The target was a HigA family addiction module antitoxin from Actinomycetes, and the sequence used may represent a single domain of it. The binding site was a largely helical surface, with adjoining loops, that mixed aromatic and aliphatic side chains with polar and charged ones.

Target sequence: MAVSIGVPPPRINEIVHGKRAVTADTAMRLGKYFGTSAQFWLNLQARYDLDLAEDRAAEQIAAITPLQAA

The starting design was an 80-residue minibinder that met this surface with its first and third helices: PRRRRAYAKVLKIAFRLASAIKSLKKAGLSKSTISSLASSAYESELREIEEDDDDDEADKGAITEIVKEAFEQLLAEMLA

Modelled complex:
Amino acid sequence: MAVSIGVPPPRINEIVHGKRAVTADTAMRLGKYFGTSAQFWLNLQARYDLDLAEDRAAEQIAAITPLQAA
Amino acid sequence: PRRRRAYAKVLKIAFRLASAIKSLKKAGLSKSTISSLASSAYESELREIEEDDDDDEADKGAITEIVKEAFEQLLAEMLA
């Protein structure tokens, strides 16, 4: 797989183990290889970033009063 | 703490499911058959998430939801 998409094997291993983010270049290569969009792989990365941010800030966000909650 | 472990699980599962679908396409199977077999693989992944003693219930729920969305999108894109 790594040779098939022109990406060094250590990079693929790092991505699979969450040590390296999926870049646009890698997402385009994965999309070509699997027959998906590049966007699919980038969306997984974005979902992770949002989940991480929510986990780190959950109490701070919960403390925010919505405009209509008065 | 960061949820790097949860993301790594989601990414590994997405890779495995995409690889399975790709292999089934290369075998010349119909879209219907590929969808059925990939769904079986997906169900096995969900079982492993539920059986992982290292994750709490919130982590399992988050992983499950993302994996479900990823699998639906993989089918839509790879079998289009």

All structures and binding outcomes described here were computed rather than measured. Each mutant was built on, and compared with, the current lead, which was initially the starting design. Mutations always refer to the binder.

Leu74Thr altered a helix 3 residue that rested against the target's Phe40. Predicted binding was sharply reduced, and the mutant could not be placed reliably on the target. Threonine is shorter, more polar and less suited to a helix than leucine, and probably covered the aromatic ring poorly.

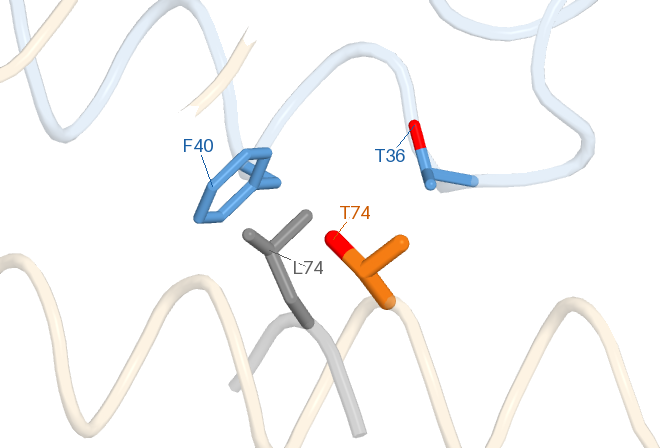
Leu74Thr near target Thr36 and Phe40, with the old side chain in gray, the new one in orange and target residues in blue. Throughout, dashed lines are the polar contacts of just the one model drawn; some don't hold up in repeat predictions, and the text doesn't count them.

Tyr7Phe/Phe15Leu changed two aromatic residues of helix 1. Tyr7 had touched target Gly18, Gln45 and Tyr48 and hydrogen-bonded to Gln45, while Phe15 lay against target Met1, Val16, Leu30 and Trp41. Predicted binding was essentially unchanged, and the pair was not kept. Phe7 lost the hydrogen bond but reached target Leu44, and Leu15 met target Met1, Phe34 and Trp41. New contacts from binder Arg3 to target Tyr48 and Leu52 may have offset the losses.

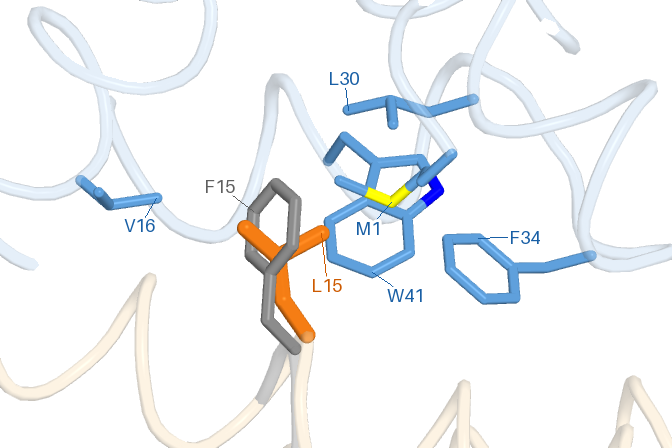
Phe15Leu among target Met1, Val16, Leu30, Phe34 and Trp41.

In Tyr7Phe/Leu11Met, the same tyrosine mutation accompanied replacement of a leucine touching target Ile15, Val16 and Trp41. The modelled interface neither improved nor deteriorated appreciably. Phe7 stayed against target Gln45 and Tyr48, and Met11 lay between target Trp41 and Leu44. A flexible nonpolar chain seemed able to stand in for leucine, but the current lead was retained.

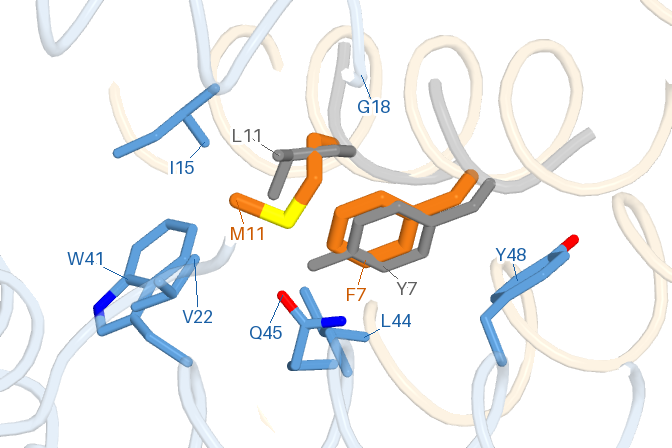
Tyr7Phe/Leu11Met with target Ile15, Trp41, Leu44, Gln45 and Tyr48.

Ala8Ser/Leu11Phe varied that leucine again, along with an alanine adjoining target His17. The mutant was predicted to bind about as tightly as the current lead and was set aside. Ser8 remained beside His17, and Phe11 contacted target Ile15, Val22 and Trp41. Binder Phe15 lost target Leu30 while contacts formed elsewhere, suggesting a rearrangement with no net benefit.

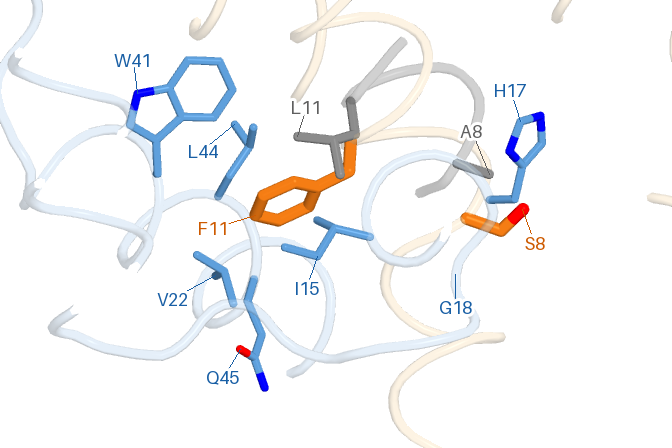
Ala8Ser/Leu11Phe near target Ile15, His17, Val22 and Trp41.

Leu11Phe was also made alone, at the contact with target Ile15, Val16 and Trp41. It left predicted binding much as it was and was not adopted. The ring kept those partners and added target Val22 and Leu30, although binder Phe15 lost target Val16. The pocket apparently had room for a larger hydrophobic residue without rewarding it.

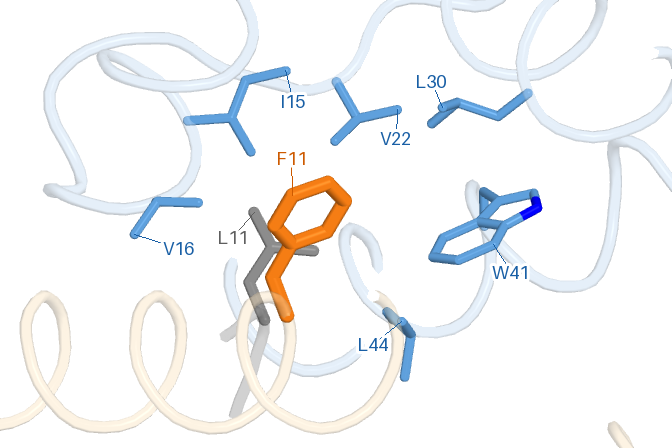
Leu11Phe among target Ile15, Val16, Val22, Leu30 and Trp41.

Arg4Gln/Tyr7Phe replaced an arginine that only grazed target Tyr48, together with the tyrosine bonded to target Gln45. No clear change in binding was predicted, so the current lead stood. Gln4 settled against target Tyr48 and Leu52, while Phe7 shifted to target Arg47 and Tyr48. The glutamine's contacts may have compensated for the missing hydroxyl.

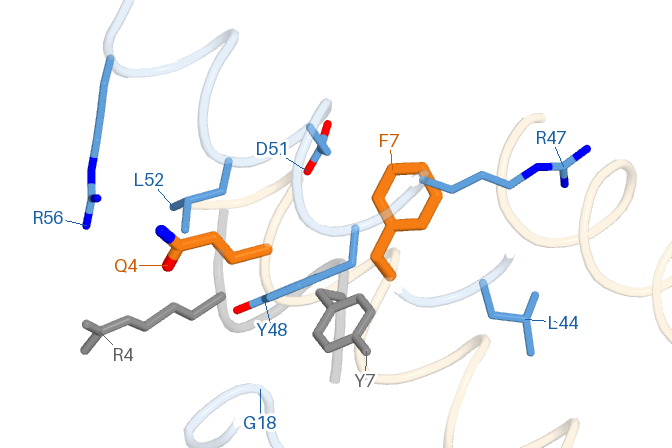
Arg4Gln/Tyr7Phe near target Arg47, Tyr48 and Leu52.

Ala8Gly removed the methyl group that touched target His17. Predicted binding stayed about level, and the glycine was not retained. Gly8 made only a glancing contact with target Val16, which implied that the methyl had contributed little.

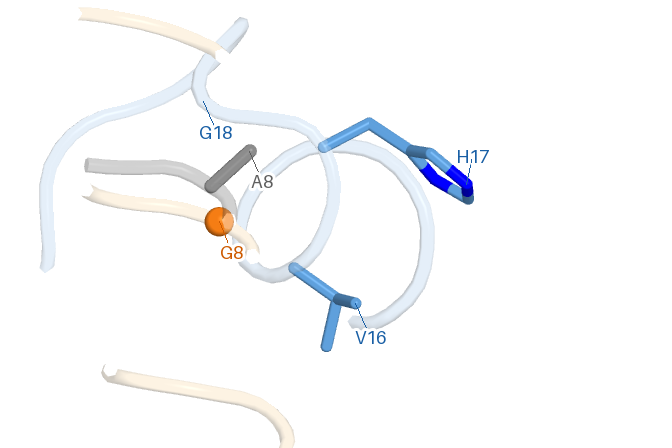
Ala8Gly beside target Val16, His17 and Gly18.

Lys12Met put an uncharged chain in place of a lysine lying along target Val16. This mutant was expected to be neither a stronger nor a weaker binder, and it was dropped. Met12 kept the same contact, so the lysine's hydrocarbon stem probably mattered more than its charge.

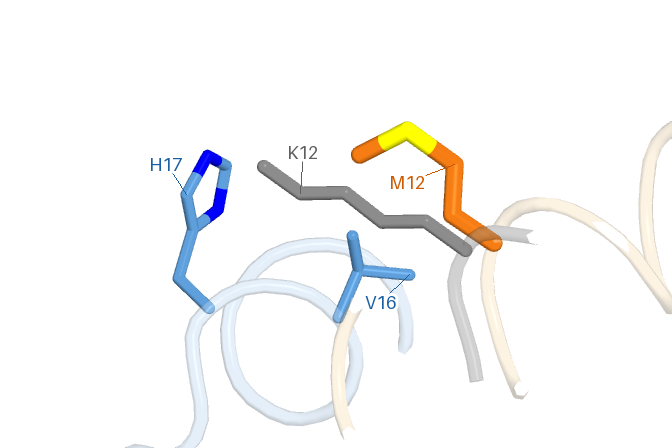
Lys12Met beside target Val16 and His17.

Ala14Glu/Ala70Val enlarged two alanines, which faced target Trp41 and Phe40, respectively. The pair was predicted to weaken binding and was rejected. No dependable bound arrangement emerged. A carboxylate against tryptophan or a branched side chain crowding phenylalanine could each have been responsible, and their effects were not separated.

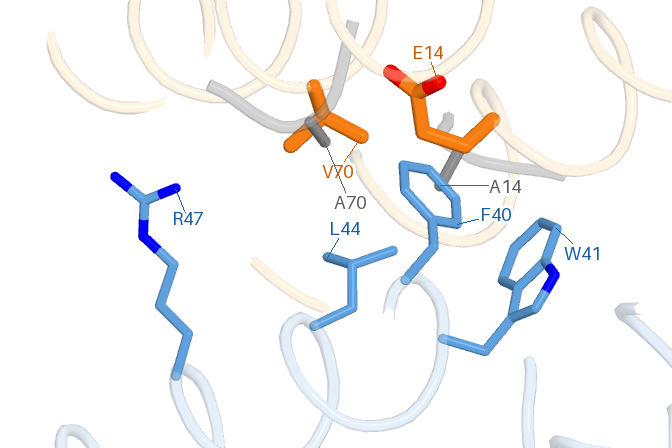
Ala14Glu/Ala70Val near target Phe40, Trp41, Leu44 and Arg47.

Arg3Met/Glu77Asp changed opposite ends of the interface. Arg3 had formed a salt bridge with target Asp55, and Glu77 had touched target Thr36 and hydrogen-bonded to the backbone and side chain of target Ser37. The modelled interface improved, and this mutant became the current lead. Met3 spread across target Tyr48, Asp51, Leu52 and Asp55, while Asp77 preserved the glutamate's interactions. Binder Arg4 and Ala14 also gained target Gly18 and Phe40, respectively. Broader packing at position 3 may have outweighed an exposed salt bridge, although neither mutation was made alone here.

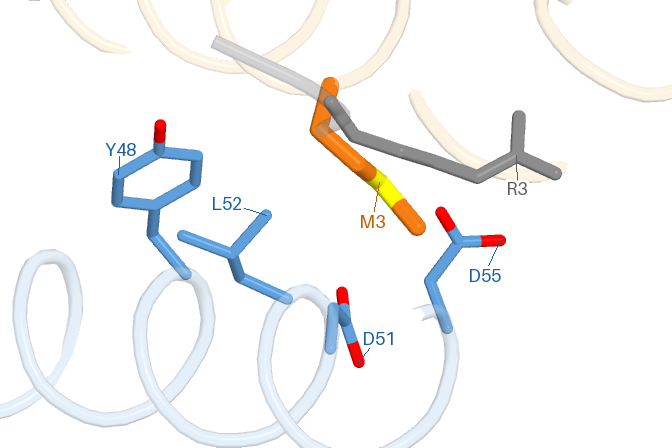
Arg3Met against target Tyr48, Asp51, Leu52 and Asp55.

Tyr7Phe was next made by itself. In the current lead, the tyrosine touched target Leu44, Gln45 and Tyr48 and hydrogen-bonded to Gln45. The mutant was predicted to bind more weakly, so tyrosine stayed. Phe7 kept the ring contacts but lacked the hydrogen bond, and binder Met3, Arg4 and Ala14 each lost a partner. The hydroxyl probably helped to position helix 1. Its loss had been tolerated earlier, perhaps because of the accompanying mutations or the different background.

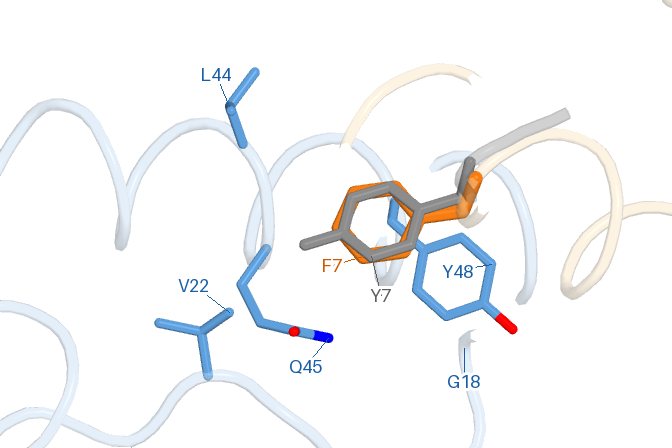
Tyr7Phe with target Leu44, Gln45 and Tyr48.

Met3Pro replaced the methionine spanning target Tyr48, Asp51, Leu52 and Asp55. Predicted binding was reduced, and the mutation was not carried forward. Of those residues, Pro3 reached only Leu52. Binder Tyr7 also lost target Leu44, and binder Asp77 lost its bond to the side chain of target Ser37. In this background the compact ring seemed to leave the helix less well seated.

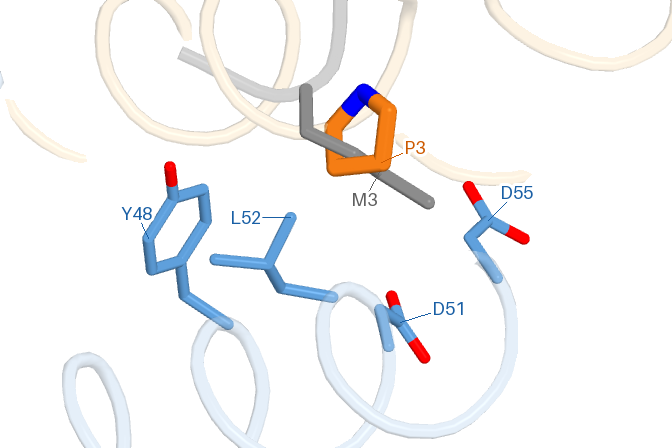
Met3Pro near target Tyr48, Asp51, Leu52 and Asp55.

Met78Glu introduced a charge where methionine had lain against target Phe34 and Thr36. The modelled interface deteriorated severely, and the mutant was discarded. Its position on the target was uncertain, but a carboxylate would be expected to pay heavily for shedding water beside an aromatic ring.

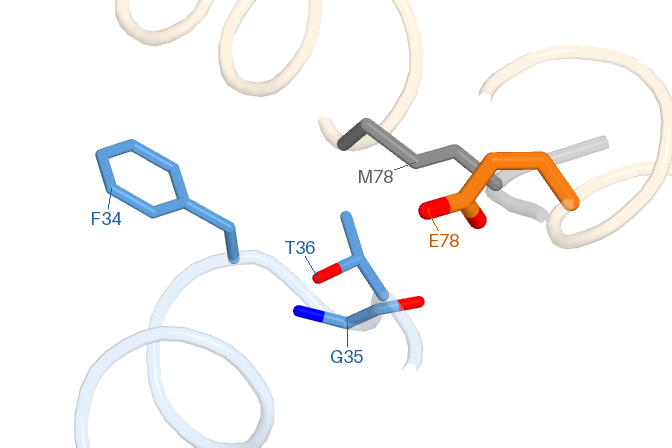
Met78Glu near target Phe34, Gly35 and Thr36.

Ala8Ser, this time alone, added a hydroxyl to the alanine beside target His17. It was predicted to strengthen binding and was incorporated into the current lead. Ser8 kept the His17 contact and hydrogen-bonded to the backbone of target Val16, and binder Tyr7 regained target Gly18. The new bond was the likely source of the gain. It had been absent from Ala8Ser/Leu11Phe, which may explain that mutant's neutral result.

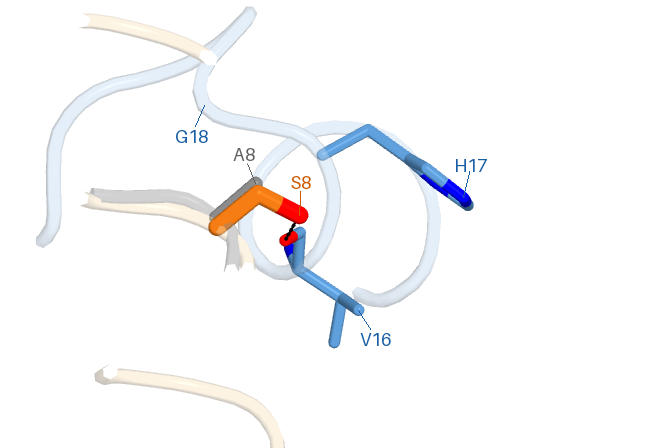
Ala8Ser beside target Val16, His17 and Gly18.

Asp77Glu restored the original residue where aspartate touched target Thr36 and hydrogen-bonded to target Ser37. Predicted binding was effectively unchanged, and aspartate was kept. Glu77 lost the Thr36 contact but still bonded to the backbone and side chain of Ser37. Either carboxylate therefore seemed adequate, which pointed to Arg3Met as the more likely source of the earlier double mutant's gain.

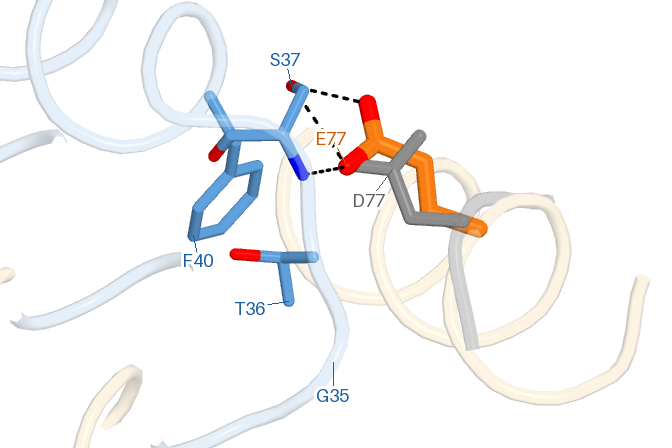
Asp77Glu near target Thr36, Ser37 and Phe40.

Arg4Thr/Leu74Gln exchanged the arginine touching target Gly18 and the leucine touching target Phe40. The result was expected to be a far weaker binder and was not pursued. No trustworthy complex was obtained. As with Leu74Thr, a polar residue had been placed against Phe40, making position 74 the main suspect.

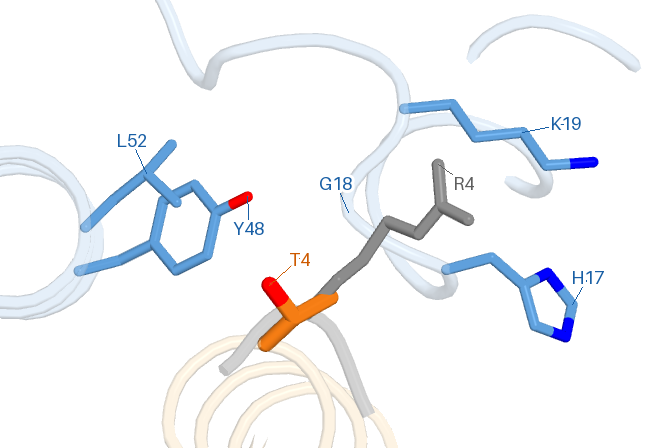
Arg4Thr near target His17, Gly18, Lys19 and Tyr48.

Arg4Thr alone tested the residue next to target Gly18. Predicted binding was reduced, though less than with the pair, and arginine was retained. Thr4 still touched Gly18 and added a hydrogen bond to target Tyr48, so the contacts did not explain the loss. The milder effect suggested that Leu74Gln had added substantially to the double mutant's decline.

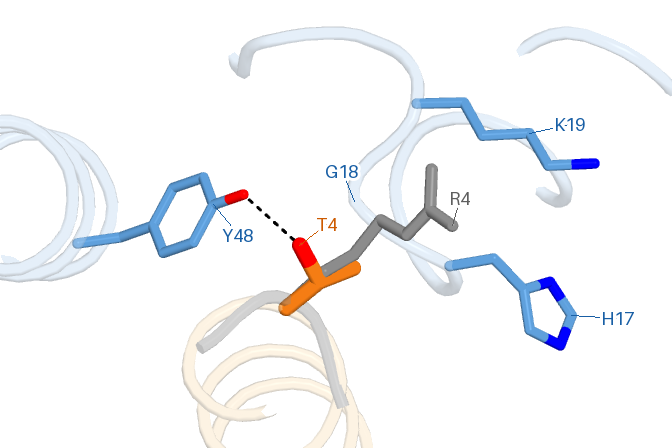
Arg4Thr with target Gly18, Lys19 and Tyr48.

Glu65Gln/Ala70Glu altered a glutamate that just brushed target Arg47 and the alanine facing target Phe40. The modelled interface deteriorated, leaving the current lead in place. Gln65 had no persistent partner, whereas Glu70 touched target Leu44, hydrogen-bonded to target Asn43 and formed a salt bridge with Arg47. However, binder Gln73 lost Phe40 and binder Asp77 lost target Thr36. The larger residue may have displaced helix 3 at a cost its polar bonds did not repay, although Glu65Gln could also have contributed.

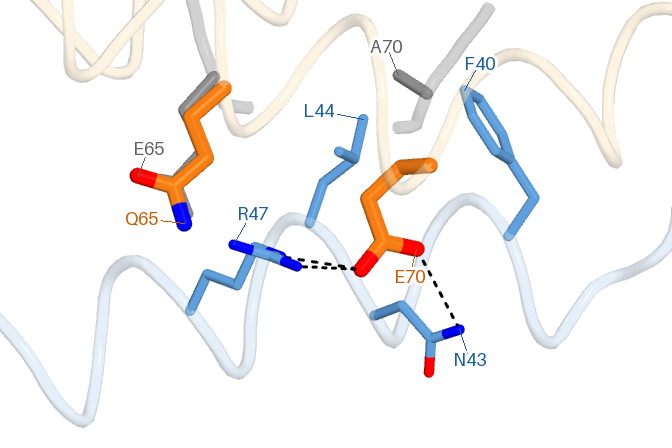
Glu65Gln/Ala70Glu near target Phe40, Asn43, Leu44 and Arg47.

Met3Pro/Ile66Gln replaced the methionine, which by then touched target Asp51, Leu52 and Asp55, and an isoleucine lying against target Arg47. This mutant was predicted to bind more tightly and became the current lead. Unlike in the single mutant, Pro3 preserved the methionine's contacts, and Gln66 remained against Arg47. Binder Arg4 gained target Tyr48 and binder Met78 gained target Phe34, while binder Ala14 lost target Trp41. Proline is often tolerated in a helix's first turn, and glutamine may suit a charged neighbor better than isoleucine does. Neither could be credited alone, particularly as Ser8 had been introduced since proline was first tried.

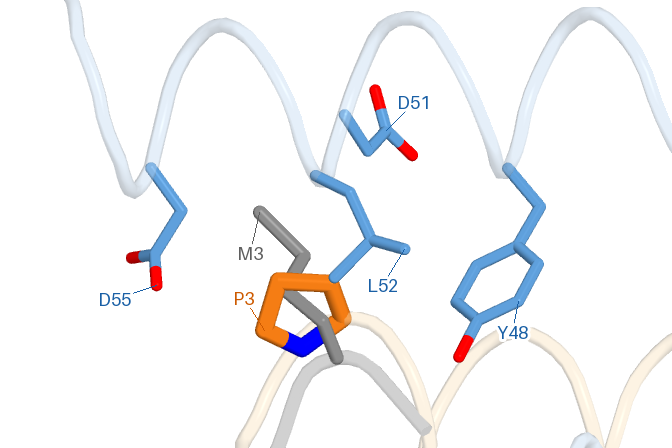
Met3Pro against target Asp51, Leu52 and Asp55.

That mutant was the best design overall. It differed from the start by Arg3Pro/Ala8Ser/Ile66Gln/Glu77Asp, had a confidently modelled interface and was predicted to bind far more tightly.

Final sequence: PRPRRAYSKVLKIAFRLASAIKSLKKAGLSKSTISSLASSAYESELREIEEDDDDDEADKGAITEQVKEAFEQLLADMLA

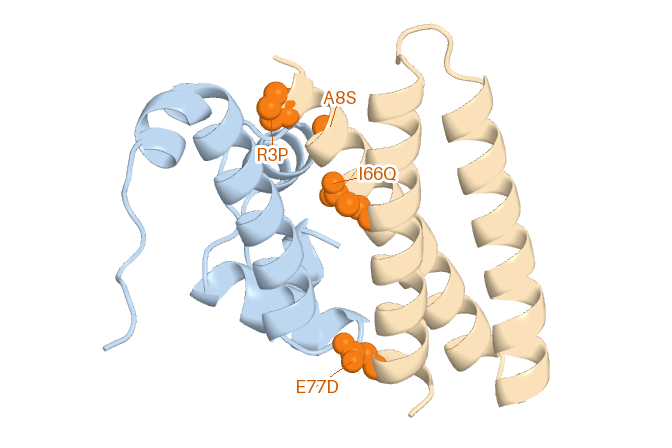
The final complex, with the target in pale blue, the binder in pale orange and side chains that differ from the start as orange spheres.

Taken together, the predictions favored nonpolar cover for the target's Phe34, Phe40 and Trp41. On binder helix 3, this meant Leu74 and Met78, where mutants carrying polar or charged replacements showed the largest predicted losses. On helix 1, positions 11 and 15 carried hydrophobic side chains against Trp41 and its neighbors, with some apparent latitude in size. Alanine was the safer choice at binder positions 14 and 70, although these were enlarged only in double mutants.

Around this core, the predictions favored specific hydrogen bonds from binder Tyr7 to target Gln45, from binder Ser8 to the backbone of target Val16, and from either acidic residue at binder position 77 to target Ser37. Binder position 3 did well with an uncharged residue spread over target Asp51, Leu52 and Asp55, though proline served only in the presence of Ser8 and Gln66. Arginine was preferred to threonine at binder position 4. The main things to avoid were polar substitutions in the aromatic core and the assumption that an extra hydrogen bond or salt bridge would by itself improve predicted binding.